# Fitting a minibinder to RimM, side chain by side chain

This site on the ribosome maturation factor RimM from Mycoplasmatota posed a mixed chemical problem: covering aromatic and aliphatic side chains while accommodating a proline–glutamine loop and two glutamates.

Target sequence: MALVPIGKIVNTHGLKGEVRILPSTDFQADRYAPGKTIVLDAPSGRRDLFVISYRPHRGFDLLTFDGIDTIEAAESLKGMTILAEEAAPVRLAKNEYRAAELIGLSVIQGGKTVGAVSGVREFPQGDYLEIRKNDGSSALVPFVDALVPEVDLTARIIVVTEMEGLL

Starting binder: SRKIFKIDLNLKTGDSTAELITEKQAKKSFKEFVKNLVKTYTILGIQLKSAPVEFNGRPAELLIDSFKLRHKKTGKIVIKLYMLIIQDN

This is the structural model for those sequences.
């Protein structure tokens, strides 16, 4: 797996081993999360660091690592780049989906599979899901939270509210 | 380069109003319209229709979302509409 830069250690912060990161990623909450292992790109070679804590602070990100809990230890990291595995694209907005992500999802209504998404149609007031029902007929459902409360791309399902006569 | 007008029709008087809105406002208002409907009503059906119309002396498209509804408490059946006029500049 390829490693990519996610930031640079530019200074220490305080006495307890925090380091200031100049980020080279927009995904700090994921990349810098406590429990992550990141790669320090030191002159002596690459070394794994385990993230203990992360907090944003006045335009910087502050990290601590396992075994780096004094200012002296943190100073030794100054100037080095931190790397992580290349990740899949992160969503830029909640509930923003590409049509290709939605097509083929199983449609769940009242806990039962009732069909699959066959297409997405765009209108000025919003998108509509085209749904092919199990009997081969089709329906259009507005893609709004009130009618489509859940999209689960991992499970490959989409939930539509129970609605008499629509599906 | 299209204009969107939100149309409100008073069914008792036949009067209508048209408000110029953005696409972002149309999406937000439609979402809110549906959210408010489902608080009170069960949706029995949705139809989306369009028709050519004249608006301000020029060709336009009337777009209608028609909601057939049953009141959750009384069982009364009603129709409610969400209407837009779409007109090229």
């Amino acid at each position: 797996m390829a490693l990519v830069p996610i930031g640079k250690i530019v200074n220490t912060h305080g006495l307890k081993g925090e380091v200031r990161i100049l980020p080279s990623t927009d995904f700090q909450a994921d990349r810098y999360a406590p429990g992550k292992t990141i790669v320090l790109d030191a002159p002596s070679g690459r070394r794994d660091l385990f993230v203990i804590s992360y907090r944003p602070h006045r335009g910087f990100d502050l990290l601590t690592f396992d075994g780096i809990d004094t200012i002296e230890a943190a100073e030794s990291l100054k100037g080095m780049t931190i790397l992580a595995e290349e990740a899949a694209p992160v969503r830029l907005a909640k509930n923003e989906y590409r049509a290709a992500e939605l097509i083929g999802l199983s449609v769940i209504q009242g806990g039962k599979t009732v069909g699959a998404v066959s297409g997405v149609r765009e209108f000025p007031q919003g998108d509509y899901l085209e749904i092919r029902k199990n009997d081969g007929s089709s329906a259009l459902v507005p893609f709004v939270d009130a009618l489509v409360p859940e999209v689960d791309l991992t499970a490959r399902i989409i939930v539509v509210t129970e609605m008499e006569g629509l599906l | 380069s299209r204009k969107i007008f939100k149309i409100d029709l008073n069914l008792k008087t036949g009067d209508s109003t048209a408000e110029l809105i953005t696409e972002k406002q149309a999406k937000k208002s439609f979402k809110e319209f549906v959210k408010n409907l489902v608080k009170t009503y069960t949706i029995l059906g949705i139809q989306l229709k369009s028709a050519p119309v004249e608006f301000n002396g020029r060709p336009a498209e009337l777009l209608i979302d028609s909601f057939k509804l049953r009141h959750k408490k009384t069982g009364k059946i009603v129709i409610k509409l969400y209407m837009l006029i779409i007109q090229d500049n």

Nothing was measured at the bench; all structures and outcomes were computed. A script chose the mutations and applied them at each step to the best design so far, the template. The binder had 89 residues, so every higher residue number below belongs to RimM.

## Step 1: K24S and D65T

With K to S at position 24 and D to T at position 65, the binder was predicted to outperform the starting template. Position 24 had no stable contact either way. On strand 4, D65 had hydrogen-bonded to Q125 and Y128; T65 kept only the Y128 bond but also packed against that residue. Threonine's hydroxyl and methyl plausibly suited a tyrosine, although neither mutation was tested alone. Both were kept.

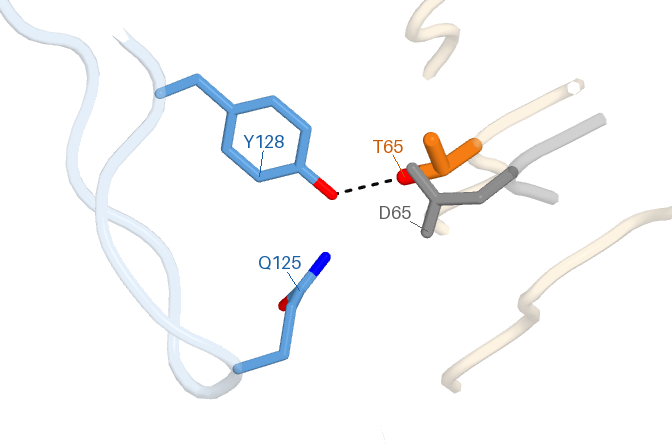
D65T beside Q125 and Y128, with the old side chain gray, the new one orange and target residues blue. Throughout, dashed lines are the polar contacts of just the one model drawn; the text goes by what most predictions agree on, which may be fewer bonds.

## Step 2: A26T and K27H

A to T at position 26 with K to H at position 27 seemed to hurt predicted binding badly. Both original helix residues had rested against Q125, and the variant could not be placed reliably. Crowding of that loop was one possible cause. The template stayed.

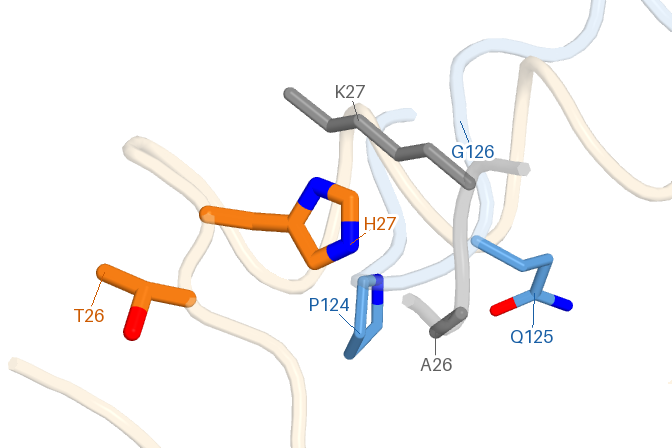
K27H and A26T laid onto the template's pose near P124, Q125 and G126.

## Step 3: R2K

When the binder carried R to K at position 2, its predicted affinity held about steady. R2 had only grazed P124, and K2 found no lasting partner, so little seemed at stake. R2 remained.

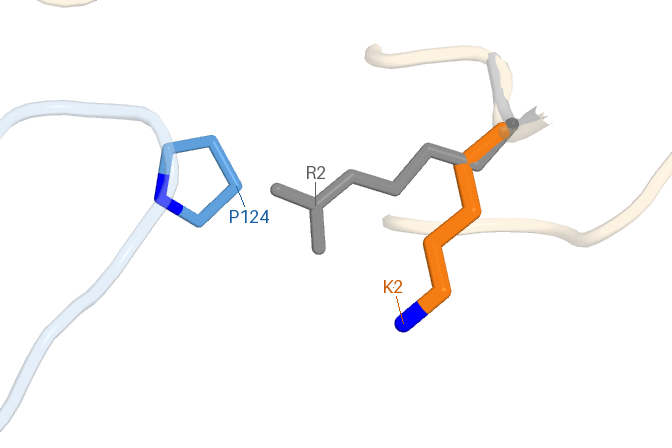
R2K near target P124.

## Step 4: K35E, I46V and R70K

In terms of modelled binding, K to E at position 35, I to V at position 46 and R to K at position 70 were together an improvement. On strand 3, the smaller V46 touched L140 as well as P142. Position 35 still skimmed A146, and K70 preserved the E164 salt bridge. Binder I43 gained a backbone hydrogen bond with L166, and K31 traded V144 packing for a salt bridge with D145. The strand may have seated better, and all three mutations went forward.

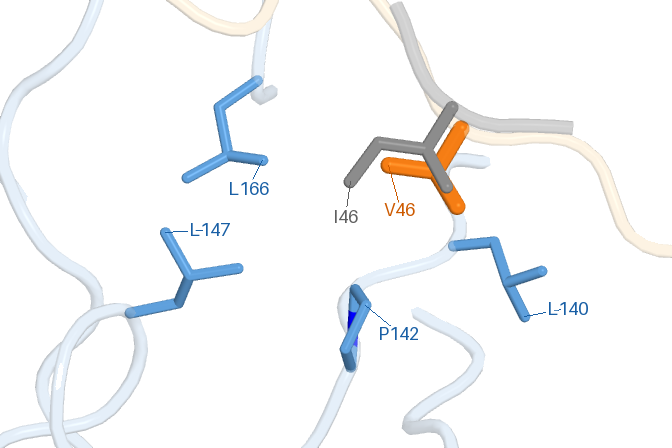
I46V among L140, P142, L147 and L166.

## Step 5: F30V, E35K and L48V

In the variant with F to V at position 30, E to K at position 35 and L to V at position 48, predicted recognition was far poorer. From the helix, F30 had spanned Q125, Y128, P142 and V144, whereas V30 reached only Q125. Positions 35 and 48 kept their partners, making the missing ring the likeliest cause. The set was dropped.

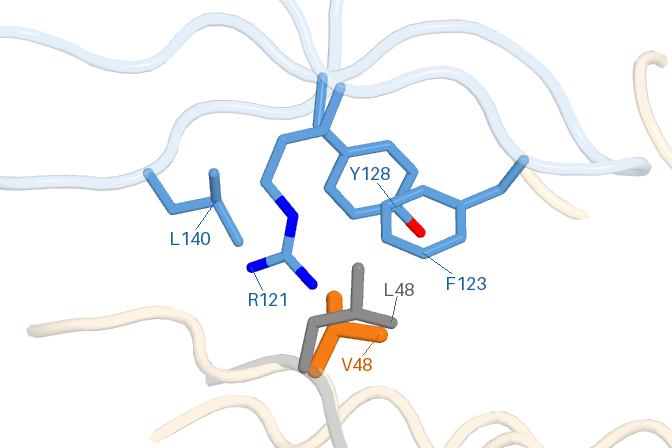
L48V beside R121, F123, Y128 and L140.

## Step 6: K27E, V46A and I86V

With K to E at position 27, V to A at position 46 and I to V at position 86, the binder roughly matched the template in prediction. E27 still met Q125 despite the reversed charge. A46 loosened from L140 and P142, and V86 from P124. New backbone bonds from I43 to E162 and E164, replacing the one to L166, may have compensated. Nothing was adopted.

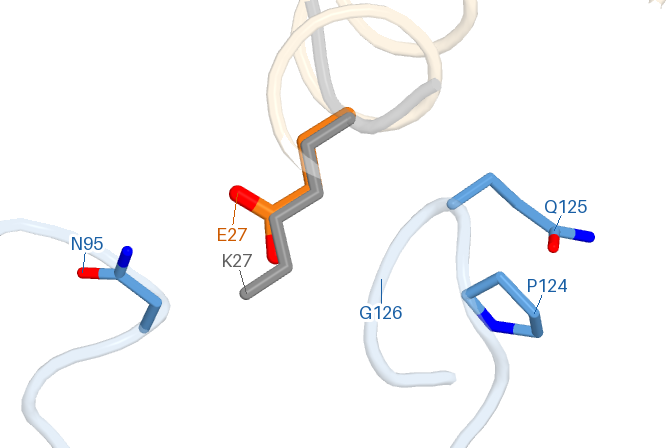
K27E near N95, P124, Q125 and G126.

## Step 7: A26H and T42R

A to H at position 26 plus T to R at position 42 appeared very damaging to computed binding. A26 had lain against Q125, and T42, on strand 3, against M163 and E164. Either larger replacement might have obstructed docking, but no dependable pose emerged to settle it. Both were discarded.

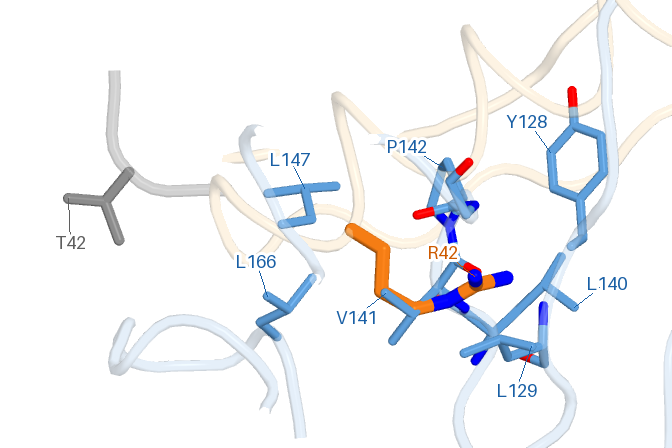
T42R laid onto the template's pose, with target residues including L140, P142, L147 and L166.

## Step 8: E23L, A26V and I86A

Given E to L at position 23, A to V at position 26 and I to A at position 86, affinity was predicted to fall sharply. E23 and I86 had contacted P124, and A26 had contacted Q125. The variant's placement was uncertain, as with the earlier enlargements of position 26, suggesting limited room there. The template stood.

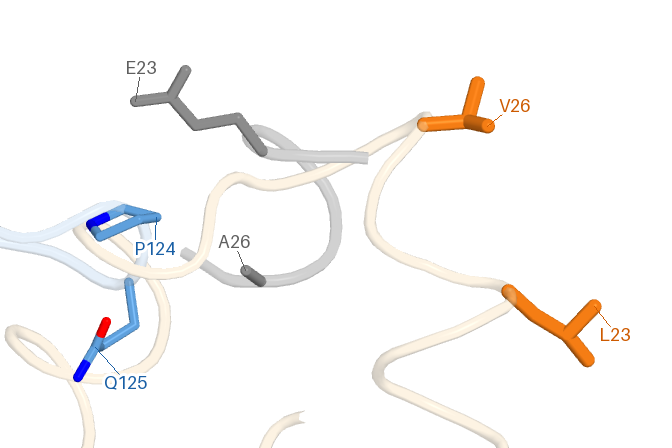
A26V and E23L laid onto the template's pose beside P124 and Q125.

## Step 9: K27Q

For predicted binding, K to Q at position 27 was an improvement over the template. Glutamine kept the Q125 packing and added a hydrogen bond to N95, a plausible benefit of its neutral amide. Q27 joined the template.

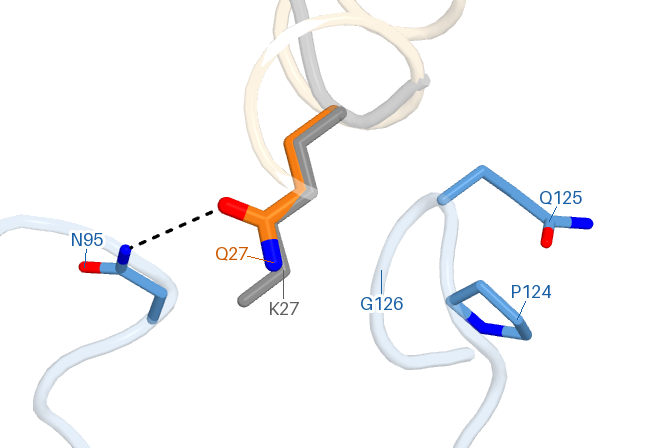
K27Q with N95, P124, Q125 and G126.

## Step 10: L20E, Q47E and L48E

In the variant with L to E at positions 20 and 48 and Q to E at position 47, modelled recognition about equalled the template's. Position 20 stayed off the target, and 47 only brushed L140. E48 still packed against F123 and Y128, perhaps through its methylenes. None was retained.

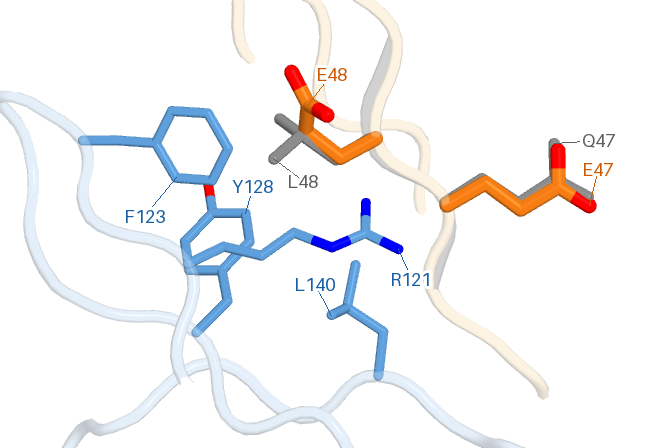
L48E and Q47E near R121, F123, Y128 and L140.

## Step 11: V46F and L84S

With V to F at position 46 and L to S at position 84, the binder was predicted to fall far short of the template. F46 added Y128 to its partners, and S84 replaced packing on Q125 with a hydrogen bond. However, I43 lost both its backbone bond and its packing with L166, so the ring may have displaced strand 3. The pair was rejected.

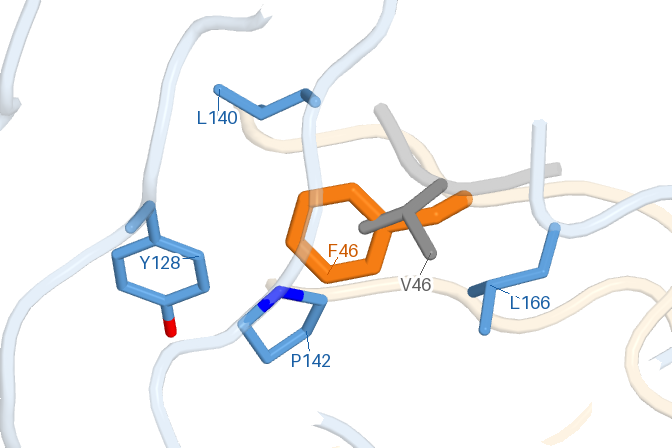
V46F among Y128, L140, P142 and L166.

## Step 12: G45A and F67N

G to A at position 45 with F to N at position 67 seemed to hurt modelled binding. Position 45 lost a faint touch on G165, position 67 lost its packing on P142, and the Q27 bond to N95 disappeared. Removing an aromatic partner from the proline probably contributed. Neither mutation was kept.

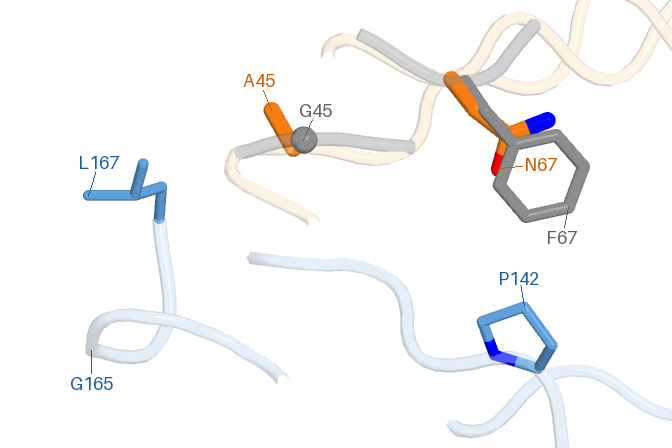
F67N and G45A with P142, G165 and L167.

## Step 13: E23A, F30Y and L44V

When the binder carried E to A at position 23, F to Y at position 30 and L to V at position 44, computed affinity dropped steeply. Y30 kept the ring's partners and hydrogen-bonded to Y128, while V44 packed against E164. A23 scarcely reached P124, and Q27 lost N95. These contacts did not readily explain so large a drop. The template was unchanged.

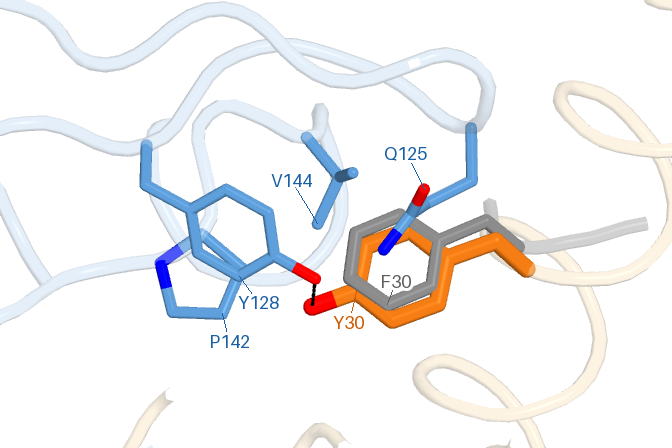
F30Y against Q125, Y128, P142 and V144.

## Step 14: E35A, G45N and L48I

In terms of predicted binding, E to A at position 35, G to N at position 45 and L to I at position 48 were a gain. I48 added L140 to F123 and Y128, while A35 and N45 made little or no contact. Elsewhere, T42 bonded to the E162 backbone and K31 regained V144, though Q27 lost N95. Fuller hydrophobic packing may have helped, but no mutation was isolated. All three entered the template.

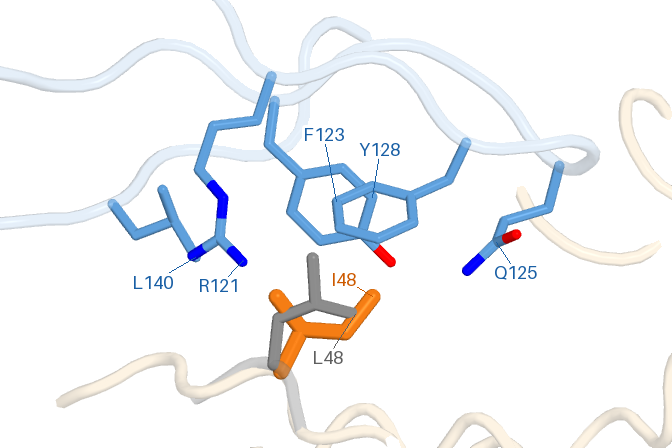
L48I with R121, F123, Q125, Y128 and L140.

## Step 15: Q27D and L44A

In the variant with Q to D at position 27 and L to A at position 44, computed recognition was much poorer. D27 only skimmed the Q125 loop, A44 left E164, and the binder shifted, losing contacts from E23 and T42. Since glutamate had been tolerated at 27, lost reach seemed a better explanation than charge alone. Both were dropped.

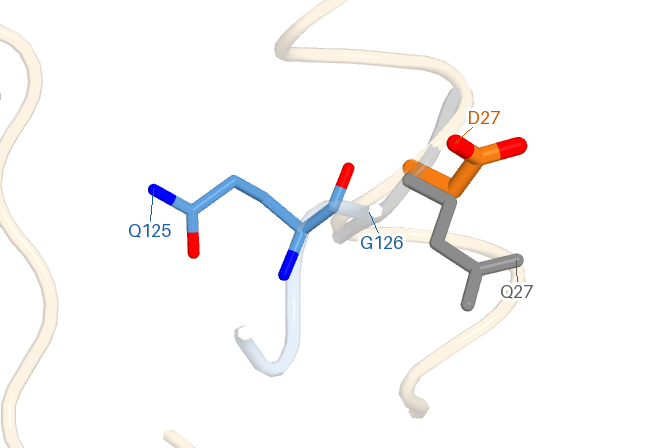
Q27D near Q125 and G126, with the old binder laid onto the new pose.

## Step 16: E23Y

With E to Y at position 23, the binder was expected to underperform the template. Tyrosine still packed against P124, and binder I4 joined it, but I43 lost a backbone bond to G165. The local contacts offered no clear cause. E23 stayed.

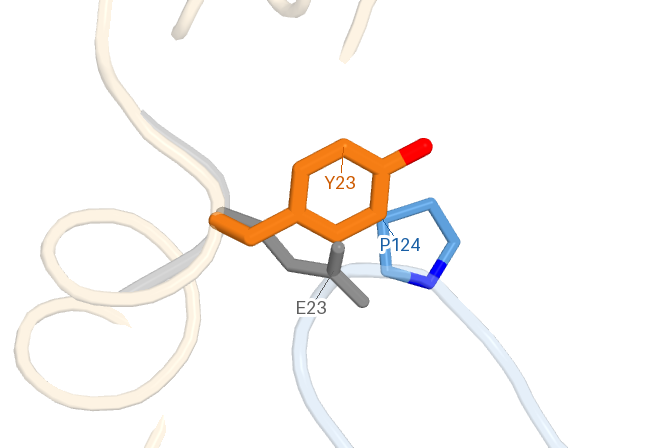
E23Y beside P124, with the old binder laid onto the new pose.

## Step 17: A26V, V46F and K70R

A to V at position 26, V to F at position 46 and K to R at position 70 looked severely harmful to predicted binding. V26 still met Q125, and F46 spread onto Y128, V141 and L166. Yet the salt bridge from position 70 to E164 vanished, as did E23 packing on P124 and the T42 bond to E162. The extra bulk may have pried these contacts apart. None went forward.

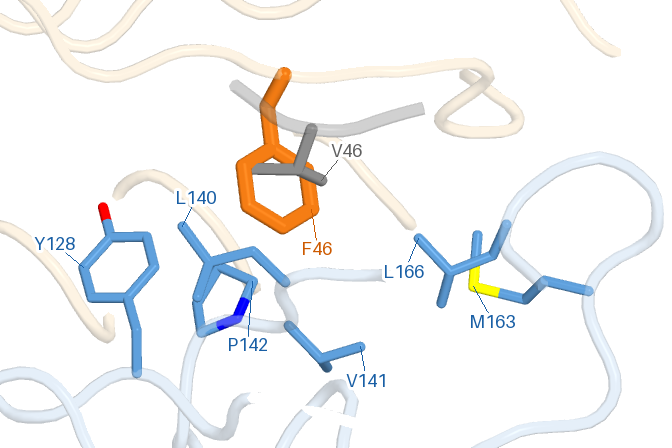
V46F among Y128, L140, V141, P142, M163 and L166.

## The resulting design and what RimM wants

The best design came from step 14 and was predicted to bind far better than the start. It carried K24S, K27Q, K35A, G45N, I46V, L48I, D65T and R70K.

Final sequence: SRKIFKIDLNLKTGDSTAELITESQAQKSFKEFVANLVKTYTILNVQIKSAPVEFNGRPAELLITSFKLKHKKTGKIVIKLYMLIIQDN

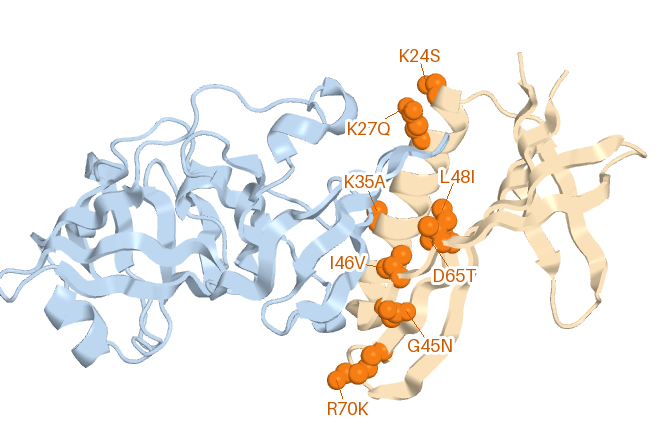
The final complex, with RimM pale blue, the binder pale orange and side chains changed from the start as orange spheres.

The predictions favored a hydrophobic centre, with phenylalanines at binder positions 30 and 67 against P142, V34 against V144 and L147, and modest aliphatic residues at 46 and 48 over F123, Y128, L140 and P142. Position 48 also tolerated glutamate. I43 held strand 3 to the target through packing and backbone bonds with E162, E164 and G165.

Around that centre, they favored polar partners: T65 for Y128, Q27 for Q125, T42 for the E162 backbone, and K70 and K72 for E164 and E162, respectively. Glutamine at 27 was the only gain shown in isolation, although its N95 bond did not persist.

They disfavored tyrosine at 23, and every combination that enlarged A26, put phenylalanine at 46, replaced F30 or F67, or shortened both 27 and 44. Those combinations left individual blame uncertain, but on balance the predictions favored keeping the existing rings and leaving positions 26 and 46 small.